# Varying an antibody Fv against a helix-turn-helix protein

A tryptophan on one helix is the landmark of this site on a helix-turn-helix DNA binding domain protein. Around it, histidines, a valine and several charged side chains offer an antibody a mixture of polar and nonpolar surface.

Target sequence: MTIIDRMIANRQKRAATTAELDAELASLVYEAMTVHGITWHDIGRALKLSKQRVYQLRAAGDPNRQ

Starting antibody Fv: VH: QVQLQQSGPRLVRPSQTLSLTCAISGDSITSAGMAWSWIRQSPSRGLEWLGRTLFASYWINDYAVSVKSRITVNPDTSRNQFTLQLNSVTPEDTALYYCARADQELFVFDIWGQGTLVTVSS VL: QSALTQPASVSGSPGQSITISCTGTSQNIGDSNSVSWYQQHPDKAPKVLLYEVSKRASGVSSRFSGSKSGNTASLTISGLQAEDQADYHCSSYLDNGRFVFGGGTKLTVL

Structure prediction before any mutation:
């Protein structure tokens, strides 16, 4: 395996890890709002996110999303 | 058309419990994204949010710090209504009491009851 | 006493514009986008005018507008009419379902 191959693998691992963390955050936002009644405002203040971004995360975390 | 109809006694003695009921028509007390709130109004303090109940996957209650030790808001799904209980009242609790529906996305009270003037006096 | 400070009264003549201020802190106004305004006529419950600082509720005239600068939110009524004579309340959402209100402003149309 070349040093270039190791660089490519490192970038792929970063992308995969980022995708996993993004999915986890989306799932947590969905649960917070739908199970625990936590508002977009409270989440937005805690994470420094806009209303729009919070609802995007909620939609991405919906287990029934197509 | 959603309507809130209030009922309850208008005179309460000091140290007793103030109890009010708010009946909901045209909406369900378990409606997603809505909270069922009590707000009071007096000349000295203006409008004052007291507390709310809401249903998500379970009932969630939150109360104003100023009354947290004395207040309970109870939902009743079978009658589609909610109640205010405020214990150990003093004359400072004399006010016009409103129930109201809060929109949990827009953070406004969009539907209000007719108001009940409660006097706390000997 | 009130968490949000409003002038006790304002007045204006028909056709004029008036502005009602609502001053708080960075926590309840400055950093908040969840500021609302209510109109209350005598012996009636409050009615929502504005939400999210500047957005009008359904059916509310474009004569009502809102803004925020620093820790002060403002309600402006243009083209003042006799029926605008009422009390006006500002409100902000804090957290965990909690709200604060201003002390209210009595608007007199001369």
């Amino acid at each position: 395996m070349t040093i270039i191959d190791r660089m490519i693998a490192n970038r792929q691992k970063r992308a995969a890890t980022t995708a996993e963390l993004d999915a986890e955050l989306a799932s947590l936002v969905y649960e917070a709002m739908t199970v625990h009644g936590i508002t977009w405002h409270d989440i937005g203040r805690a994470l420094k996110l806009s209303k729009q971004r919070v609802y995007q995360l909620r939609a991405a975390g919906d287990p029934n999303r197509q | 058309q959603v309507q809130l109809q209030q009922s309850g006694p208008r005179l309460v003695r000091p140290s007793q419990t103030l109890s009010l009921t708010c009946a909901i028509s045209g909406d369900s007390i378990t409606s997603a994204g809505m909270a069922w709130s009590w707000i009071r109004q007096s000349p000295s303090r203006g409008l004052e949010w007291l507390g709310r109940t809401l249903f998500a996957s379970y009932w969630i209650n939150d109360y104003a710090v100023s009354v947290k030790s004395r207040i309970t808001v109870n939902p009743d799904t079978s009658r589609n209504q909610f109640t205010l209980q405020l214990n150990s009242v003093t004359p400072e609790d004399t006010a016009l009491y409103y129930c109201a529906r809060a929109d949990q996305e827009l953070f406004v009270f969009d539907i209000w009851g007719q108001g009940t003037l409660v006097t706390v006096s000997s | 006493q009130s968490a949000l400070t409003q002038p006790a009264s304002v007045s204006g003549s028909p056709g004029q514009s008036i502005t009602i201020s609502c001053t708080g802190t960075s926590q309840n106004i400055g950093d908040s986008n969840s500021v609302s305004w209510y109109q209350q006529h005598p012996d009636k419950a409050p009615k929502v005018l504005l939400y999210e600082v500047s957005k009008r509720a359904s059916g509310v005239s474009s004569r009502f507008s809102g803004s925020k600068s620093g820790n002060t939110a403002s309600l402006t009524i243009s083209g003042l009419q006799a029926e605008d004579q009422a009390d006006y309340h500002c409100s902000s959402y804090l957290d965990n379902g909690r709200f604060v209100f201003g002390g209210g402003t009595k608007l007199t149309v001369l």

All structures and outcomes here are computational predictions, and none has been measured. Antibody residues are marked HC (heavy chain) or LC (light chain) and numbered sequentially along each chain. Each design is made from, and compared with, the parent sequence, meaning the best one so far.

## HC Tyr58Thr

HC Tyr58Thr makes predicted affinity far lower, so the parent sequence stays. In CDR-H2, the tyrosine lies against target His36 and hydrogen-bonds to it. With threonine, the antibody cannot be placed reliably. Threonine also has a hydroxyl, but probably lacks the reach and broad surface of the ring.

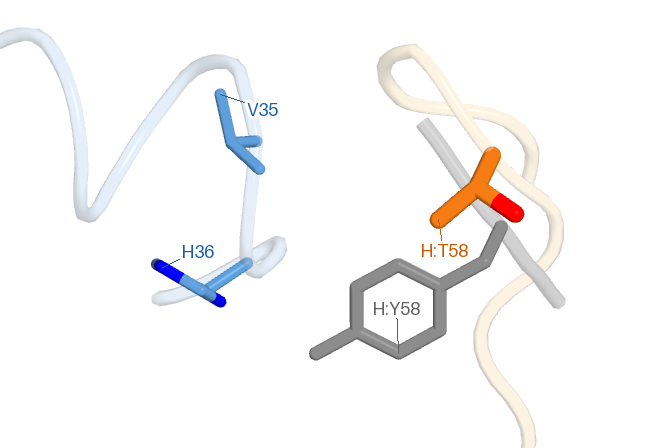
HC Tyr58Thr near target Val35 and His36, with the old side chain gray, the new one orange and target residues blue. Each close-up shows one of several predicted models, with close polar atoms joined by dashes; the discussion ignores those that don't recur across predictions.

## HC Ser57Met

HC Ser57Met is predicted to be very harmful and is dropped. This CDR-H2 serine nestles against target Val35, hydrogen-bonding to its backbone through both its own backbone and its hydroxyl. The methionine design yields no dependable structure of the complex. A long side chain without a hydroxyl plausibly spoils such a close approach.

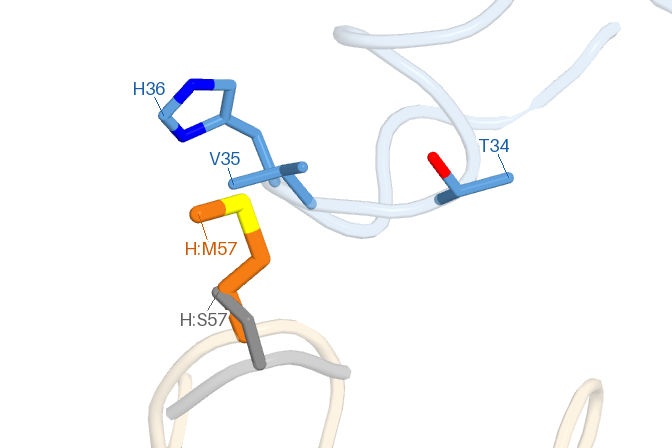
HC Ser57Met, laid onto the parent sequence's pose, beside target Thr34, Val35 and His36.

## HC Ser57Ala + HC Tyr58Lys

With HC Ser57Ala + HC Tyr58Lys, predicted affinity is far lower, and neither is kept. The pair removes the hydroxyl that bonds to target Val35 and the ring that meets target His36. No trustworthy binding arrangement emerges, and the loss cannot be divided between the mutations.

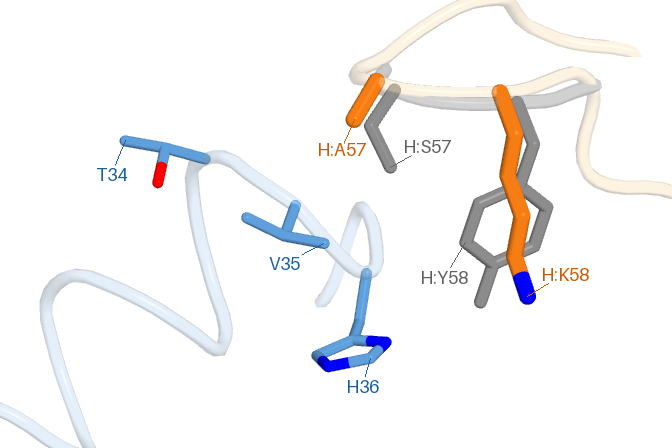
HC Ser57Ala + HC Tyr58Lys near target Thr34, Val35 and His36.

## LC Asn96Tyr

LC Asn96Tyr is predicted to be helpful and enters the parent sequence. This CDR-L3 position hydrogen-bonds through its backbone to target Asp42. Tyrosine preserves that bond and also rests against the aspartate, so added contact surface may explain the gain.

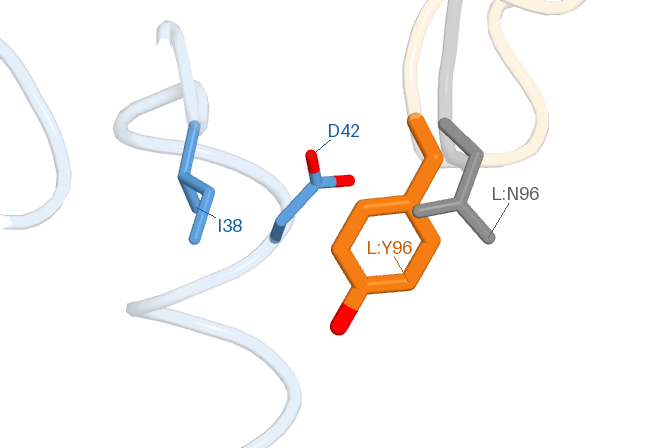
LC Asn96Tyr beside target Ile38 and Asp42.

## HC Ala56Asp

Predicted affinity is far lower with HC Ala56Asp, so alanine stays. This CDR-H2 residue only grazes target Thr34, Val35, His36 and Gly37, where a helix gives way to a loop. With aspartate, the antibody's placement becomes uncertain. A larger, charged group may be hard to accommodate there without shedding water, which is costly when no partner compensates.

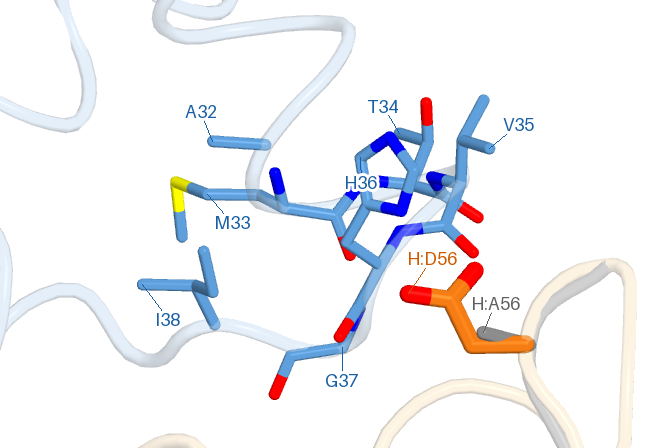
HC Ala56Asp, laid onto the parent sequence's pose, with target residues Ala32 through Ile38.

## LC Ser34Gly + LC Leu94Ile

LC Ser34Gly + LC Leu94Ile leaves predicted affinity about the same, and the parent sequence stands. In CDR-L1, glycine gives up the serine's hydrogen bond to target His41 and scarcely meets that residue. The backbone of neighboring LC Asn33 gains a bond to the histidine, perhaps compensating. In CDR-L3, isoleucine retains the leucine's backbone hydrogen bond to target Arg45.

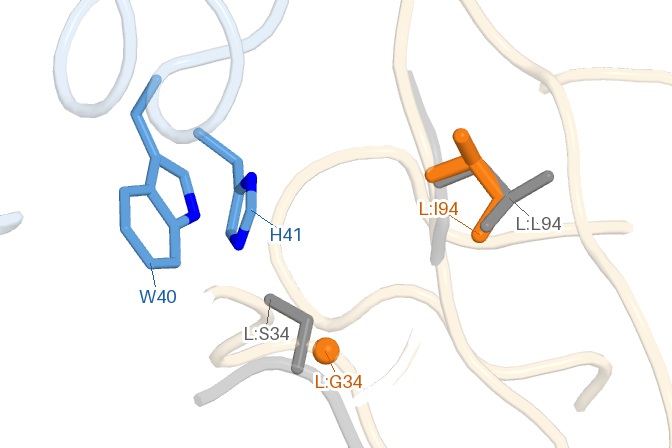
LC Ser34Gly + LC Leu94Ile with target Trp40 and His41.

## LC Leu94Ile

Alone, LC Leu94Ile is predicted to be harmless, but offers no advantage and is not kept. The bond to target Arg45 persists. Because it comes from the antibody's backbone, exchanging similar hydrophobic side chains probably matters little.

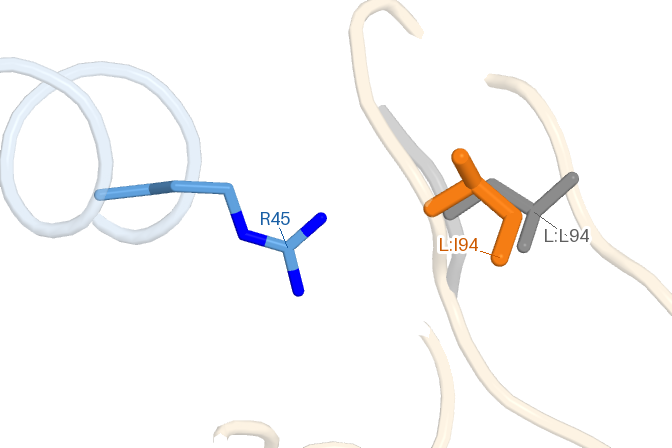
LC Leu94Ile beside target Arg45.

## LC Ser34Thr + LC Tyr96Asn

LC Ser34Thr + LC Tyr96Asn gives higher predicted affinity and becomes the parent sequence. Threonine, with its extra methyl group, trades the serine's hydrogen bond for close packing against target His41, and LC Ser32 settles against that ring too. LC Asn96 keeps the backbone bond to target Asp42 but loses the tyrosine's packing.

Since the second mutation restores the original residue, this design differs from the start only by LC Ser34Thr. Its advantage over the start therefore belongs to threonine, probably through a snugger fit around the histidine. Whether LC Tyr96 would help alongside it is untested.

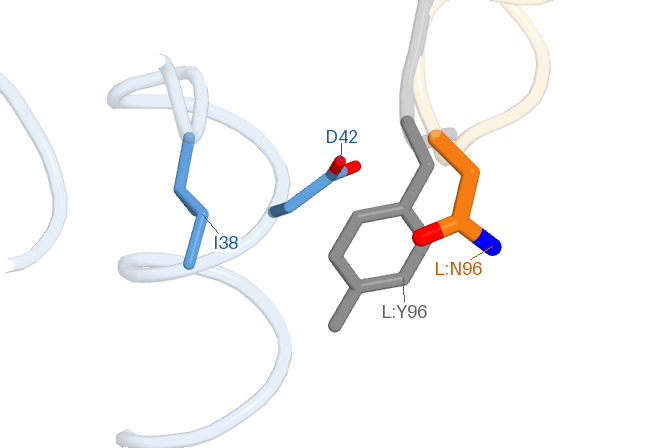
LC Tyr96Asn beside target Ile38 and Asp42.

## HC Ala56Val

HC Ala56Val is predicted to be harmful and is set aside. Valine presses against target Thr34, Val35 and Gly37, which alanine merely brushes, but HC Ser57 loses its backbone-to-backbone bond with target Val35. Farther away, LC Ser32 switches from packing to hydrogen bonding at target His41. Together with the aspartate result, this suggests that extra bulk here disturbs the seating of CDR-H2, even when it adds contact.

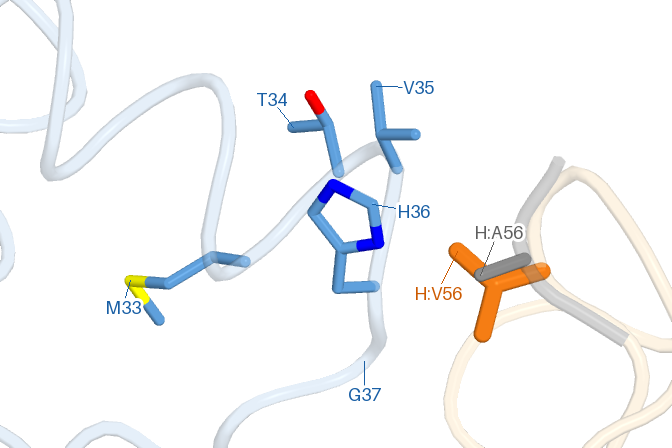
HC Ala56Val with target residues Met33 through Gly37.

## HC Glu105Phe + HC Phe107Glu

For HC Glu105Phe + HC Phe107Glu, predicted affinity is far lower, and both are discarded. In the parent sequence's CDR-H3, HC Glu105 forms a salt bridge with target Lys51, lies against that lysine and target Tyr55, and bonds through its backbone to target Trp40. HC Phe107 covers target Thr39, Trp40 and His41.

The swap leaves no reliable model of the complex. It presumably removes charge from a suitable partner and puts it where a nonpolar group fits, although neither mutation is tested alone.

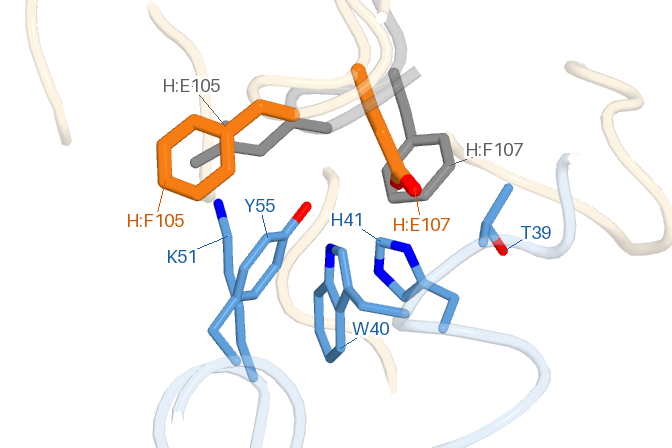
HC Glu105Phe + HC Phe107Glu among target Thr39, Trp40, His41, Lys51 and Tyr55.

## LC Ser32Ala

Predicted affinity is essentially unchanged by LC Ser32Ala, so serine remains. Alanine sits against target His41 just as serine does, suggesting that this CDR-L1 hydroxyl contributes little in the current parent sequence.

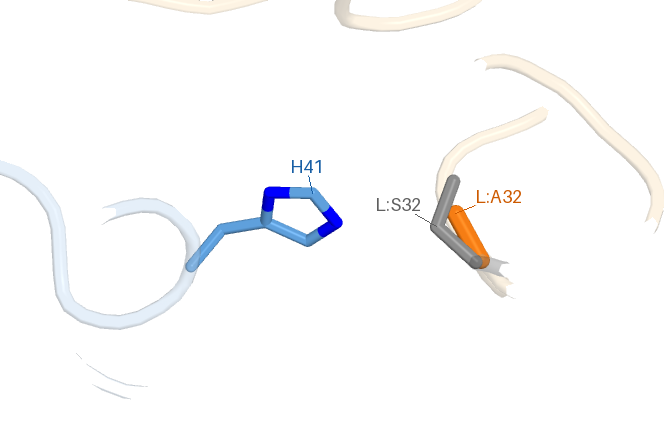
LC Ser32Ala beside target His41.

## HC Tyr58Phe + HC Glu105Tyr

HC Tyr58Phe + HC Glu105Tyr is predicted to be very harmful and is not carried forward. Phenylalanine lacks the hydroxyl for bonding to target His36, while tyrosine lacks the charge for pairing with target Lys51. Either loss, or both, could matter, and there is no dependable structure to help separate them.

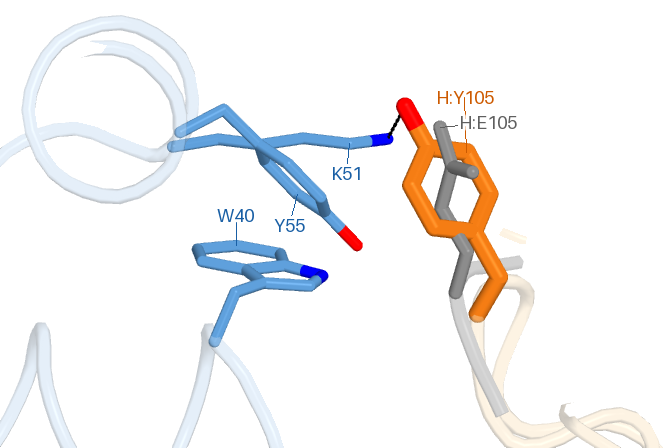
HC Glu105Tyr near target Trp40, Lys51 and Tyr55.

## HC Phe107Pro + LC Gln27Ser

Combining HC Phe107Pro + LC Gln27Ser makes predicted affinity far lower, leaving the parent sequence in place. The complex cannot be modelled with confidence. Proline removes the ring that covers target Thr39, Trp40 and His41, and restricts the loop's backbone. LC Gln27, in CDR-L1, bonds to target Arg45 through its backbone, which serine could also do. Proline is thus the likelier cause, but this design does not isolate it.

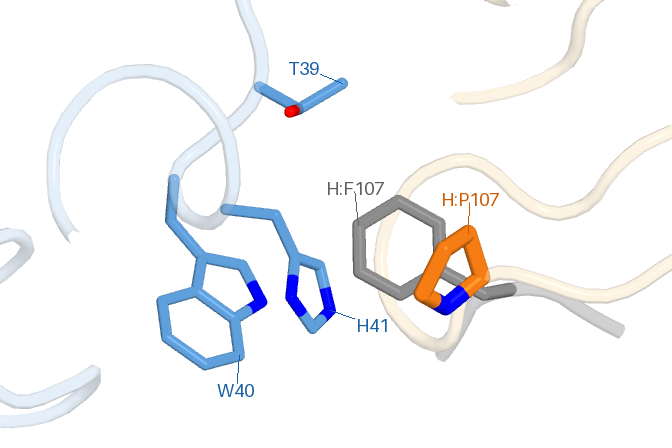
HC Phe107Pro near target Thr39, Trp40 and His41.

## HC Phe107Leu

Predicted affinity is higher with HC Phe107Leu, which joins the parent sequence. Leucine stays against target Thr39 and Trp40 but gives up the contact with target His41.

Other contacts shift as well. HC Ala56 now rests against target Val35, and LC Ser32 exchanges packing for a hydrogen bond to target His41. HC Glu105 loses its salt bridge and packing with target Lys51 but gains a backbone hydrogen bond to it. A smaller hydrophobic residue may let the whole interface settle better, though no single contact explains the gain.

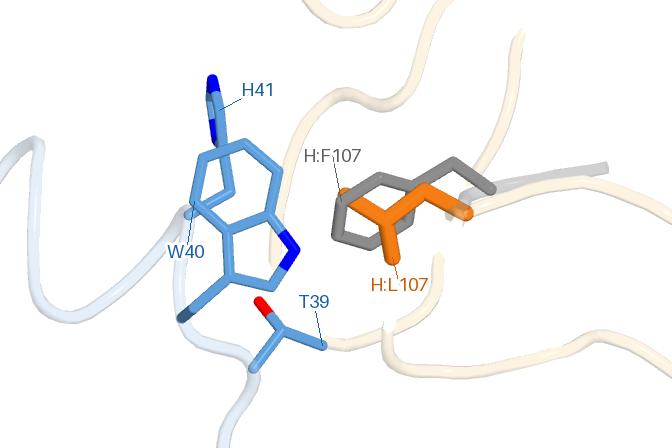
HC Phe107Leu near target Thr39, Trp40 and His41.

## HC Ser57Asn + HC Tyr58Ile

HC Ser57Asn + HC Tyr58Ile lowers predicted affinity and is not adopted. Asparagine still touches target Val35 but makes none of the serine's hydrogen bonds. Isoleucine finds no lasting contact to replace the tyrosine's hold on target His36. Both losses plausibly contribute, in unknown shares.

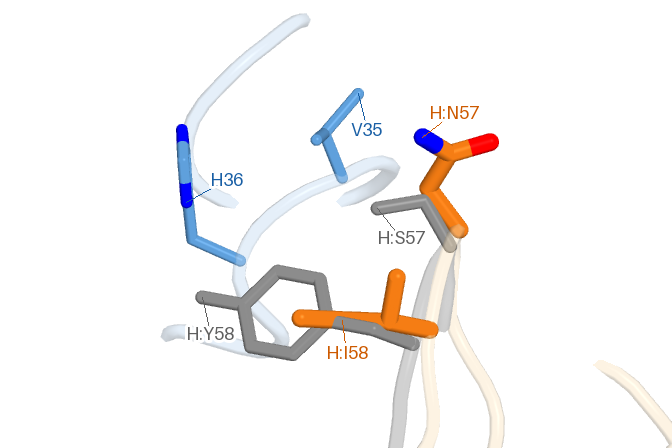
HC Ser57Asn + HC Tyr58Ile beside target Val35 and His36.

## What this target wants from a binder

The best design overall carries HC Phe107Leu + LC Ser34Thr. Its predicted affinity is far higher than the start's, and its interface is modelled with moderate confidence.

Final sequence: VH: QVQLQQSGPRLVRPSQTLSLTCAISGDSITSAGMAWSWIRQSPSRGLEWLGRTLFASYWINDYAVSVKSRITVNPDTSRNQFTLQLNSVTPEDTALYYCARADQELLVFDIWGQGTLVTVSS VL: QSALTQPASVSGSPGQSITISCTGTSQNIGDSNTVSWYQQHPDKAPKVLLYEVSKRASGVSSRFSGSKSGNTASLTISGLQAEDQADYHCSSYLDNGRFVFGGGTKLTVL

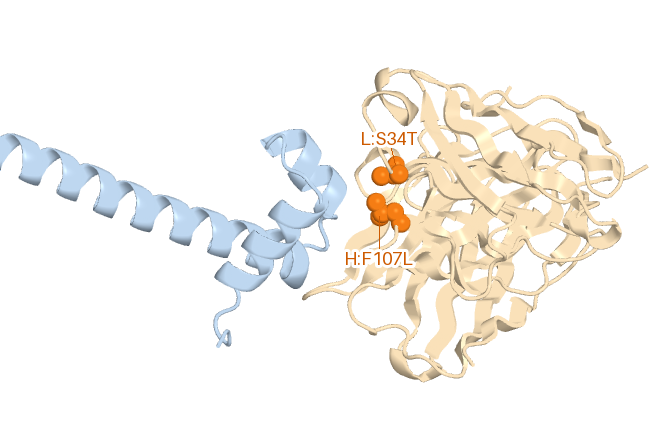
The final complex, with the target pale blue, the antibody pale orange and side chains that differ from the start as orange spheres.

Around target Thr39, Trp40 and His41, the predictions favor moderately sized side chains that fit closely: hydrophobic leucine at HC 107 and threonine at LC 34. LC Tyr93, never varied, adds packing and hydrogen bonds at target Thr39 and Asp42. LC 32 and LC 94 tolerate the conservative mutations tried, and either asparagine or tyrosine at LC 96 supplies the backbone bond to target Asp42.

At target Val35 and His36, they favor a small alanine at HC 56, a compact, hydrogen-bonding serine at HC 57 and tyrosine at HC 58, supported by HC Ile60. Near target Lys51 and Tyr55, they favor keeping HC Glu105, although it is only ever changed alongside another residue, and the final salt bridge comes from LC Glu52.

The predictions argue against bulk or charge at HC 56, against removing the hydrogen-bonding groups of HC Ser57 and HC Tyr58, and, on the weaker evidence of paired mutations, against aromatic residues at HC 105 and glutamate or proline at HC 107.